# Changing a minibinder against an Aha1-like domain

The binder covers a largely hydrophobic surface of its target, formed by helices, strands and loops and bordered by charged side chains. The target is an Activator of Hsp90 ATPase homologue 1/2-like C-terminal domain-containing protein from an uncultured bacterium. The 83-residue binder meets it mainly through helix 2, with support from helix 3. All structures and effects on binding here are computed, not measured.

Target: MWKMFIDKKVEINAPSSKVWDVITKNEYTKEWTSWFGSDVTVVSDWKLDSPVLWKTPDWKVDVEGNVTKVEPWKFLRYTVFDVGSGRYDVDEDDGVTFELSEKEGKTQLHMMHGDFWIMADGKKYYDMTEKSWDIILPKIKELAEK

Starting binder: MTPEEILAELREKIREVEEISLDDDEGFDELIKEVGISLTFAPYFLAVFRETPEGEEIERLFQKLRRRFRERVAEYRRHRAAR

Predicted complex (target, then binder):
Amino acid sequence: MWKMFIDKKVEINAPSSKVWDVITKNEYTKEWTSWFGSDVTVVSDWKLDSPVLWKTPDWKVDVEGNVTKVEPWKFLRYTVFDVGSGRYDVDEDDGVTFELSEKEGKTQLHMMHGDFWIMADGKKYYDMTEKSWDIILPKIKELAEK
Amino acid sequence: MTPEEILAELREKIREVEEISLDDDEGFDELIKEVGISLTFAPYFLAVFRETPEGEEIERLFQKLRRRFRERVAEYRRHRAAR
Repeated sequence: MWKMFIDKKVEINAPSSKVWDVITKNEYTKEWTSWFGSDVTVVSDWKLDSPVLWKTPDWKVDVEGNVTKVEPWKFLRYTVFDVGSGRYDVDEDDGVTFELSEKEGKTQLHMMHGDFWIMADGKKYYDMTEKSWDIILPKIKELAEK
Repeated sequence: MTPEEILAELREKIREVEEISLDDDEGFDELIKEVGISLTFAPYFLAVFRETPEGEEIERLFQKLRRRFRERVAEYRRHRAAR
């Protein structure tokens, strides 16, 4: 079975509780999600099966998904789809995954995003999305270490 | 991809969305998949090009593509339901 996932690890000088806040709480997420579009924000209560909504300033939803796995301070996985295109069948590991591992007050953030193999032009989207995470992951780290 | 290639692709996709026939069921199915994927990943393109001279135009074209796509898909679904 062929798969194509972005797979990145970032060492963050902060406890996993702070890193979790940066990826889930609006006061932090708005700082790094604004790179995805003018005043774009993410809205979710981050509970299993709950919606994950990507909104613009006029409160219109552009991208949506749902939480498929969550362990507070340890693991978050959610899907993303354009609202107008509908949802497609996905494997259990598809979407964006953040896994946190804490040792000695520091956190390794393990981010995975895929699967790009099953998509038309998947390599194109993989390459661009990977470059995007190279911009965004350092911003998440910076926010967490403040 | 370069900013010029992205702009050209967005303009082509917008043209395809505007020109597709409401009677072309197979074409609409393919367009929904293709444009849907493009719009799903628009945020990542924007993040990469945000601070480039082309960034504002790229964002504007993604917004136009999203708007036109949603309008045309809604029109198509009404047309199909009326058959």

## R50K

The binder bearing R50K is predicted to outperform the running best, here the starting design. At the end of helix 2, Arg50 lies against target Trp35 and hydrogen-bonds to the backbone of target Ser34. Lysine keeps only the tryptophan contact, so the hydrogen bond seems dispensable, although the contacts do not explain the gain. R50K is carried forward.

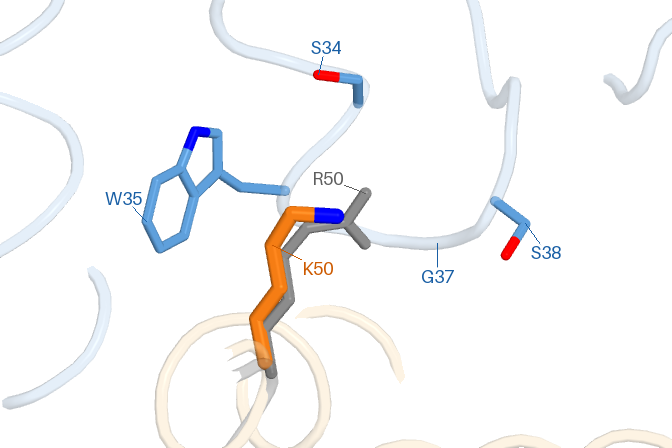
R50K beside target Ser34 and Trp35, with the old side chain gray, the new one orange and target residues blue. Here and below, any dashes link polar atoms that lie close in one sampled model; the text follows the consensus of the predictions, so the two can differ.

## E9D+F45L

Variant E9D+F45L is predicted to lower affinity sharply and is dropped. In helix 1, the shorter Asp9 loses the salt bridge that glutamate makes with target Lys124. In helix 2, Leu45 retains target Met128 but gives up target Tyr125. Either loss of reach could be responsible.

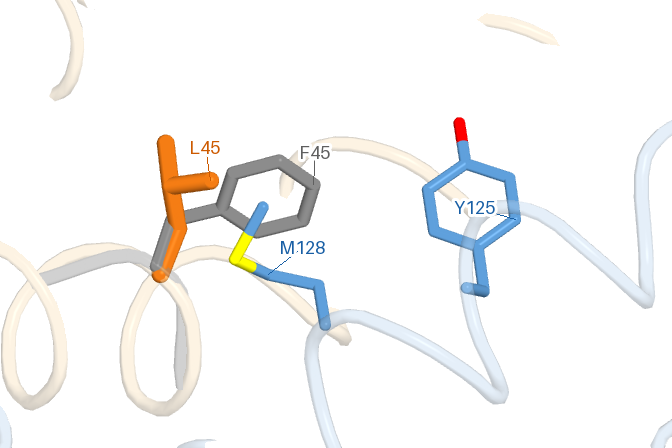
F45L with target Tyr125 and Met128.

## Y44F

Predicted binding by the Y44F variant trails that of the running best by far, and tyrosine stays. Midway along helix 2, Tyr44 sits among target Phe36, His113, Thr129, Ser132 and Trp133. The change removes only a hydroxyl, but the mutant cannot be placed reliably on the target, so its contacts offer no explanation.

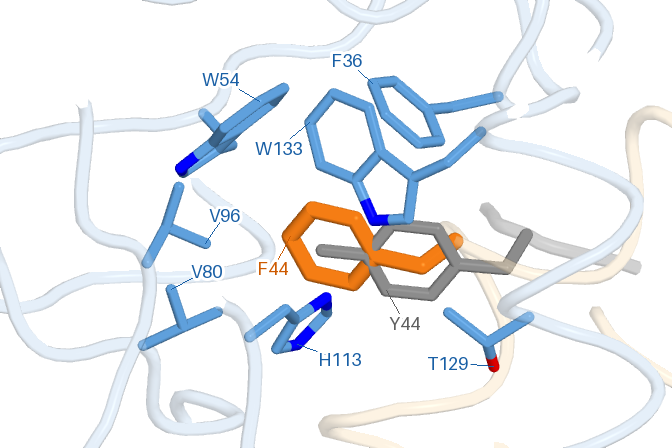
Y44F with target Phe36, His113, Thr129 and Trp133.

## L46Y

With L46Y, predicted binding suffers badly, and the change is rejected. Leu46 in helix 2 rests on target Phe36, and tyrosine extends to target Gly37 as well. Elsewhere, binder Leu39 and Arg66 lose their contacts with target Asp82, and binder Phe69 leaves target Ser85. The larger ring may unseat the binder.

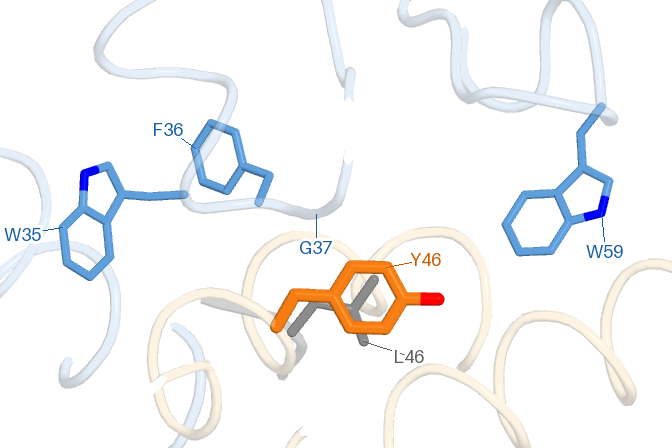
L46Y near target Phe36 and Gly37.

## E51D

The modelling suggests that E51D greatly hinders recognition of the target, so glutamate remains. Glu51, in the loop after helix 2, leans on target Trp35, whereas aspartate finds no lasting partner. The charge is the same, which points to side-chain length as the useful property.

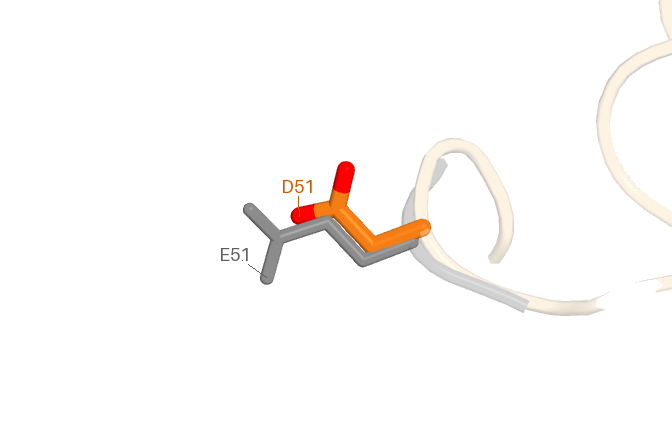
E51D, with the old binder laid onto the new pose and no target residue near enough to draw.

## A47L

Following A47L, the binder is expected to bind more weakly, and alanine stays. Ala47 in helix 2 nestles against target Trp35 and Phe36, forming a backbone-to-backbone hydrogen bond with Trp35. Leucine reaches target Ser132, Ile135 and Ile136 but loses that bond and the Phe36 contact, while binder Glu51 leaves Trp35. A small side chain probably lets the backbones approach.

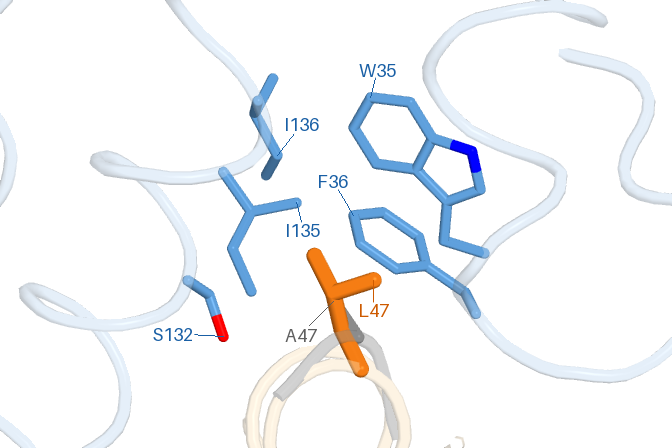
A47L among target Trp35, Phe36, Ser132, Ile135 and Ile136.

## I32V+P43I

The binder bearing I32V+P43I is predicted to fall far short of the running best and is discarded. Both changes lie in helix 2. Ile32 touches target Ser85, whereas valine only grazes target Phe81. Pro43 meets target Phe36, whereas isoleucine lies among target Val40, Trp54, Val61, Asp62 and Val63. These new contacts belong to a different binding pose, and neither change can be blamed separately.

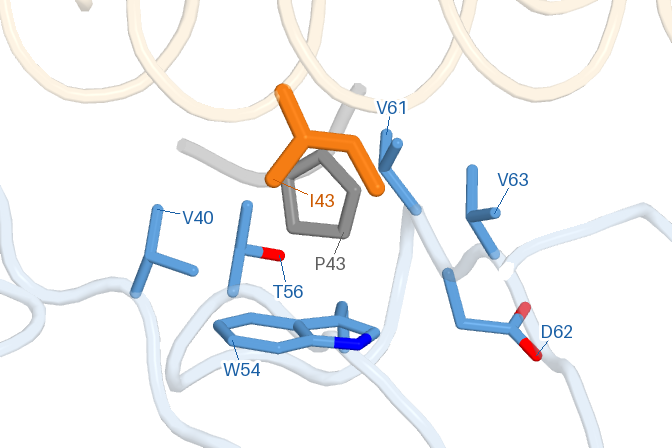
P43I near target Val40, Trp54 and Val61 to Val63, with the old binder laid onto the new pose.

## S38E

Variant S38E is predicted to enhance affinity and becomes the running best. The binder's Ser38, in helix 2, scarcely reaches target Tyr125. Glutamate lies against that ring and forms a salt bridge with target Lys124, which binder Phe45 now also touches. A longer, acidic side chain appears to suit this positively charged edge.

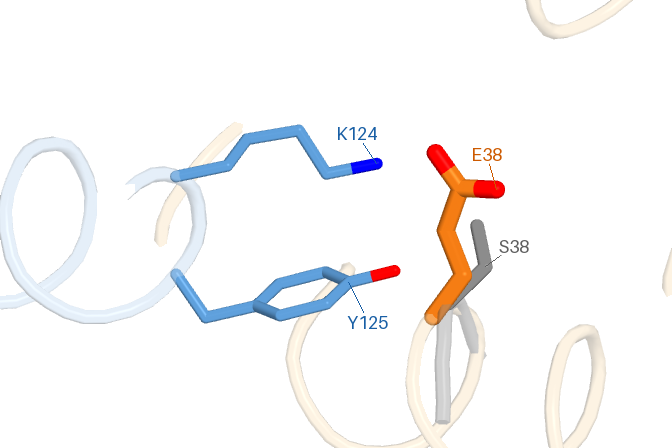
S38E with target Lys124 and Tyr125.

## Y44L+R66Y

Computed binding by the Y44L+R66Y variant falls far below that of the running best, and neither change is kept. Leu44 retains target Phe36 and Thr129 and adds Met128, but loses His113, Ser132 and Trp133. In helix 3, Tyr66 trades arginine's salt bridges with target Asp62 and Asp82 for contacts with target Trp59, Lys60 and Val61. The binder shifts, plausibly because of the emptier pocket, the lost charge pairing or both.

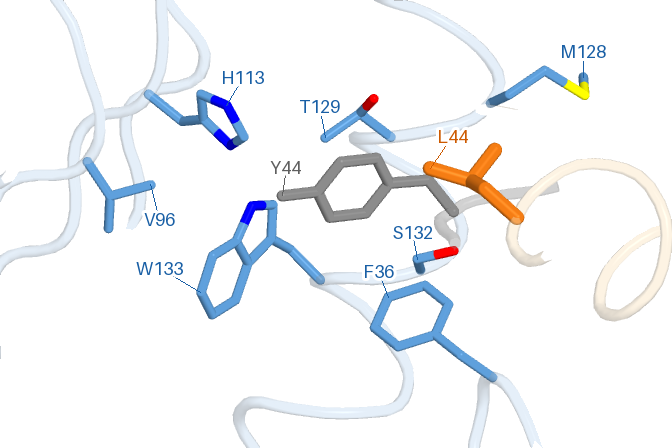
Y44L among target Phe36, His113, Met128, Thr129 and Trp133.

## K13Y+Y44F

With K13Y+Y44F, predicted binding improves, and both changes are carried forward. Position 13 in helix 1 makes no persistent target contact before or after, although the change removes a positive charge that lay near target Lys124 in the starting design. Phe44 keeps tyrosine's partners and adds target Trp54, which binder Pro43 also reaches. Binder Glu38 now hydrogen-bonds to target Tyr125.

Y44F alone fared very poorly before S38E was present. Its effect may therefore depend on the surrounding sequence, and neither change in this pair can take sole credit.

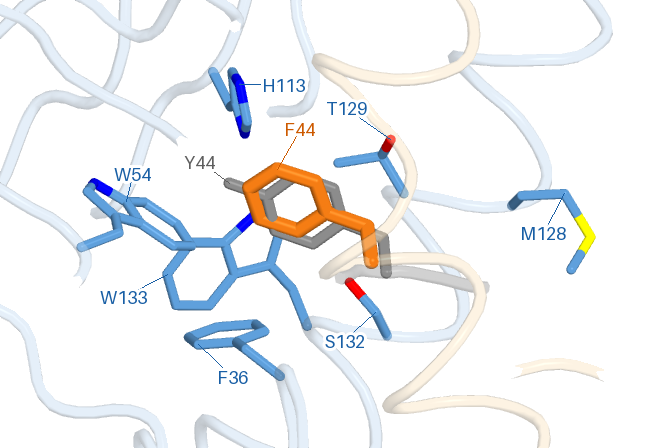
Y44F among target Phe36, Trp54, His113 and Trp133.

## F69M

The modelling suggests that F69M leaves recognition of the target about the same, and the running best stands. Phe69 in helix 3 now only brushes target Asp82 and Ser85, and methionine holds no regular contact. This peripheral position seems to contribute little.

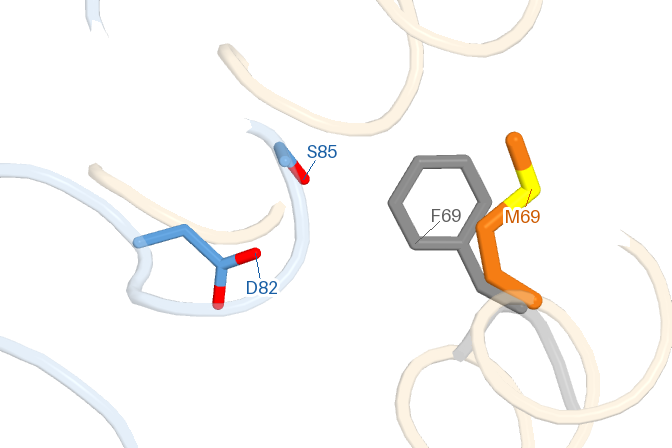
F69M near target Asp82 and Ser85.

## P43R+A47L

Following P43R+A47L, the binder is expected to bind much more weakly, and the pair is rejected. Arg43 exchanges proline's contacts with target Phe36 and Trp54 for salt bridges with target Asp62 and Asp82 and a contact with Val63. Leu47 again loses the backbone bond to target Trp35, and binder Glu9 and Glu38 lose their salt bridges with target Lys124. The new charge pairs apparently cannot offset these losses, though A47L is unfavorable even alone.

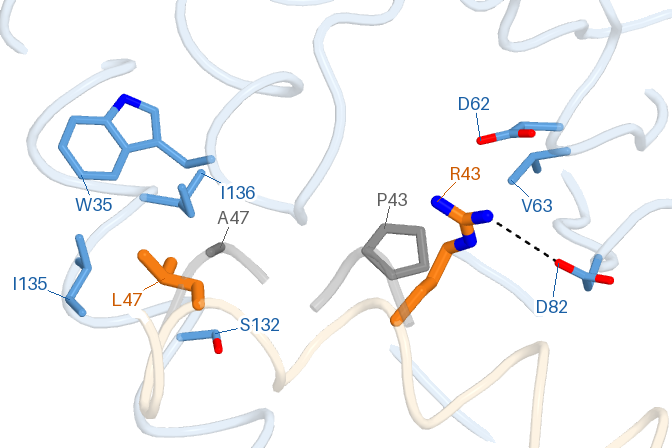
P43R+A47L with target Trp35, Asp62, Asp82 and Ile135.

## F41Q

The binder bearing F41Q is predicted to underperform the running best by a wide margin, so phenylalanine stays. Phe41 in helix 2 fits against target Phe116, Met119 and Tyr125. Glutamine loses Phe116, and binder Pro43 parts from target Phe36. A polar amide is probably a poor substitute for a ring in this hydrophobic cluster.

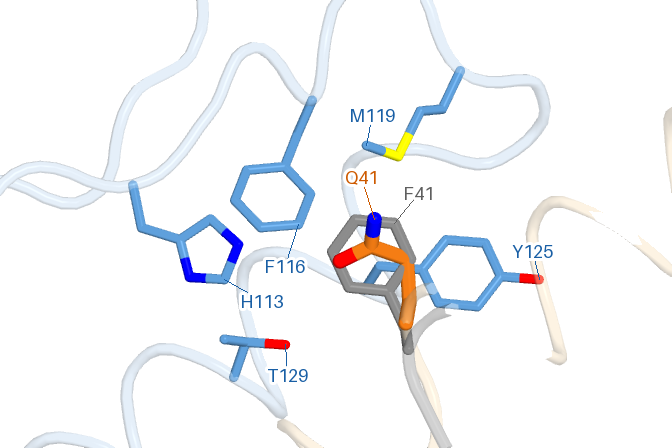
F41Q with target Phe116, Met119 and Tyr125.

## L46H

Variant L46H is predicted to lower affinity and is set aside. Like tyrosine, histidine keeps target Phe36 and adds target Gly37. This time binder Pro43 and Phe44 lose target Trp54. Both results suggest that a rigid, polar ring fits here less well than leucine.

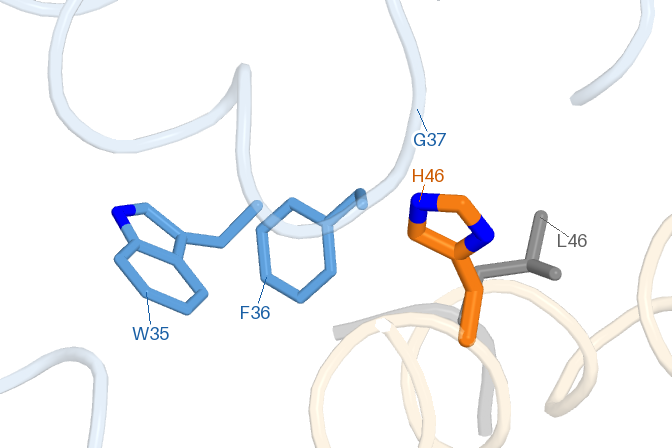
L46H near target Phe36 and Gly37.

## F41I

Modelled binding by the F41I variant lags far behind that of the running best, and the change is dropped. Isoleucine keeps target Phe116, Met119 and Tyr125, yet binder Pro43 loses target Phe36, and binder Phe44 loses target Thr129 and Ser132. Hydrophobicity alone seems insufficient: taken with F41Q, this suggests that the flat ring helps seat helix 2.

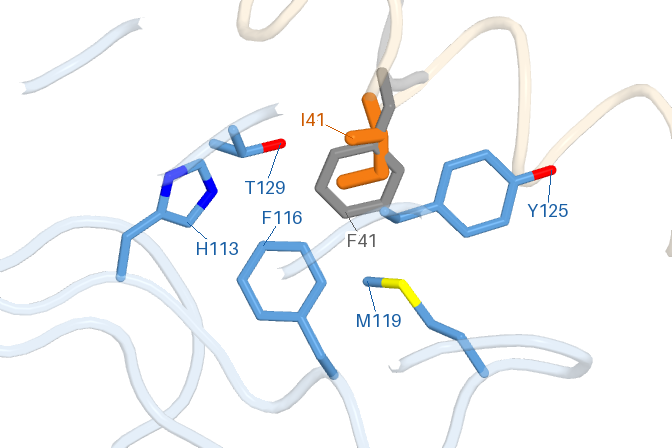
F41I with target Phe116, Met119 and Tyr125.

## I37Y

With I37Y, predicted binding suffers severely, and isoleucine remains. Ile37 in helix 2 touches target Met119 and Tyr125, and tyrosine adds target Tyr88. However, binder Pro43 loses target Phe36 and Trp54, and binder Phe44 loses target Thr129. Extra bulk here may disturb the central packing.

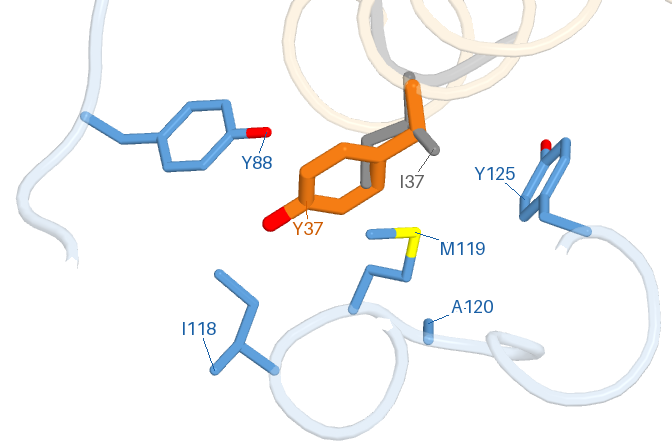
I37Y with target Tyr88, Met119 and Tyr125.

## The final design

The overall best carries K13Y+S38E+Y44F+R50K. It is predicted to bind far better than the starting design, with a confidently modelled interface.

Final binder: MTPEEILAELREYIREVEEISLDDDEGFDELIKEVGIELTFAPFFLAVFKETPEGEEIERLFQKLRRRFRERVAEYRRHRAAR

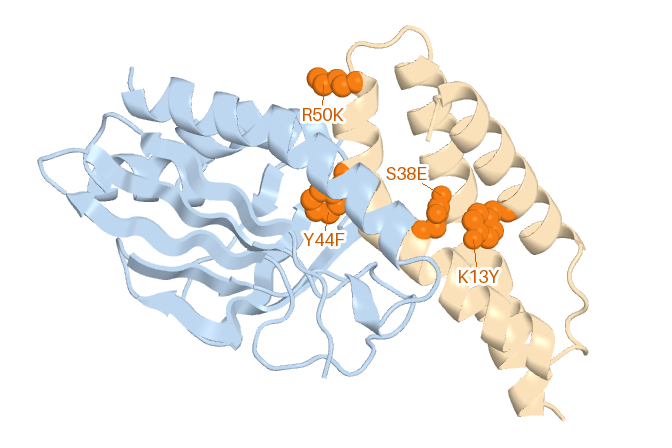
The final complex, with the target pale blue, the binder pale orange and side chains that differ from the start as orange spheres.

## What this target wants

The predictions favor a closely fitted hydrophobic face on helix 2. Binder Phe41 meets target Phe116, Met119 and Tyr125, while an aromatic ring at binder position 44 fills the pocket around target Phe36 and Trp133. Whether phenylalanine or tyrosine serves better there seems to depend on context. Around these rings, the favored binder residues are aliphatic Ile37 and Leu46, a small Ala47 and, on evidence from paired changes only, Pro43 and Phe45.

At the edges, the favored design sets Glu9 and Glu38 against target Lys124, Arg66 and Arg70 against target Asp62 and Asp82, and the long side chains of Lys50 and Glu51 against target Trp35. The predictions discourage shortening Glu51, removing the ring of Phe41, or adding bulk at binder positions 37, 46 and 47, where new local contacts come with losses elsewhere.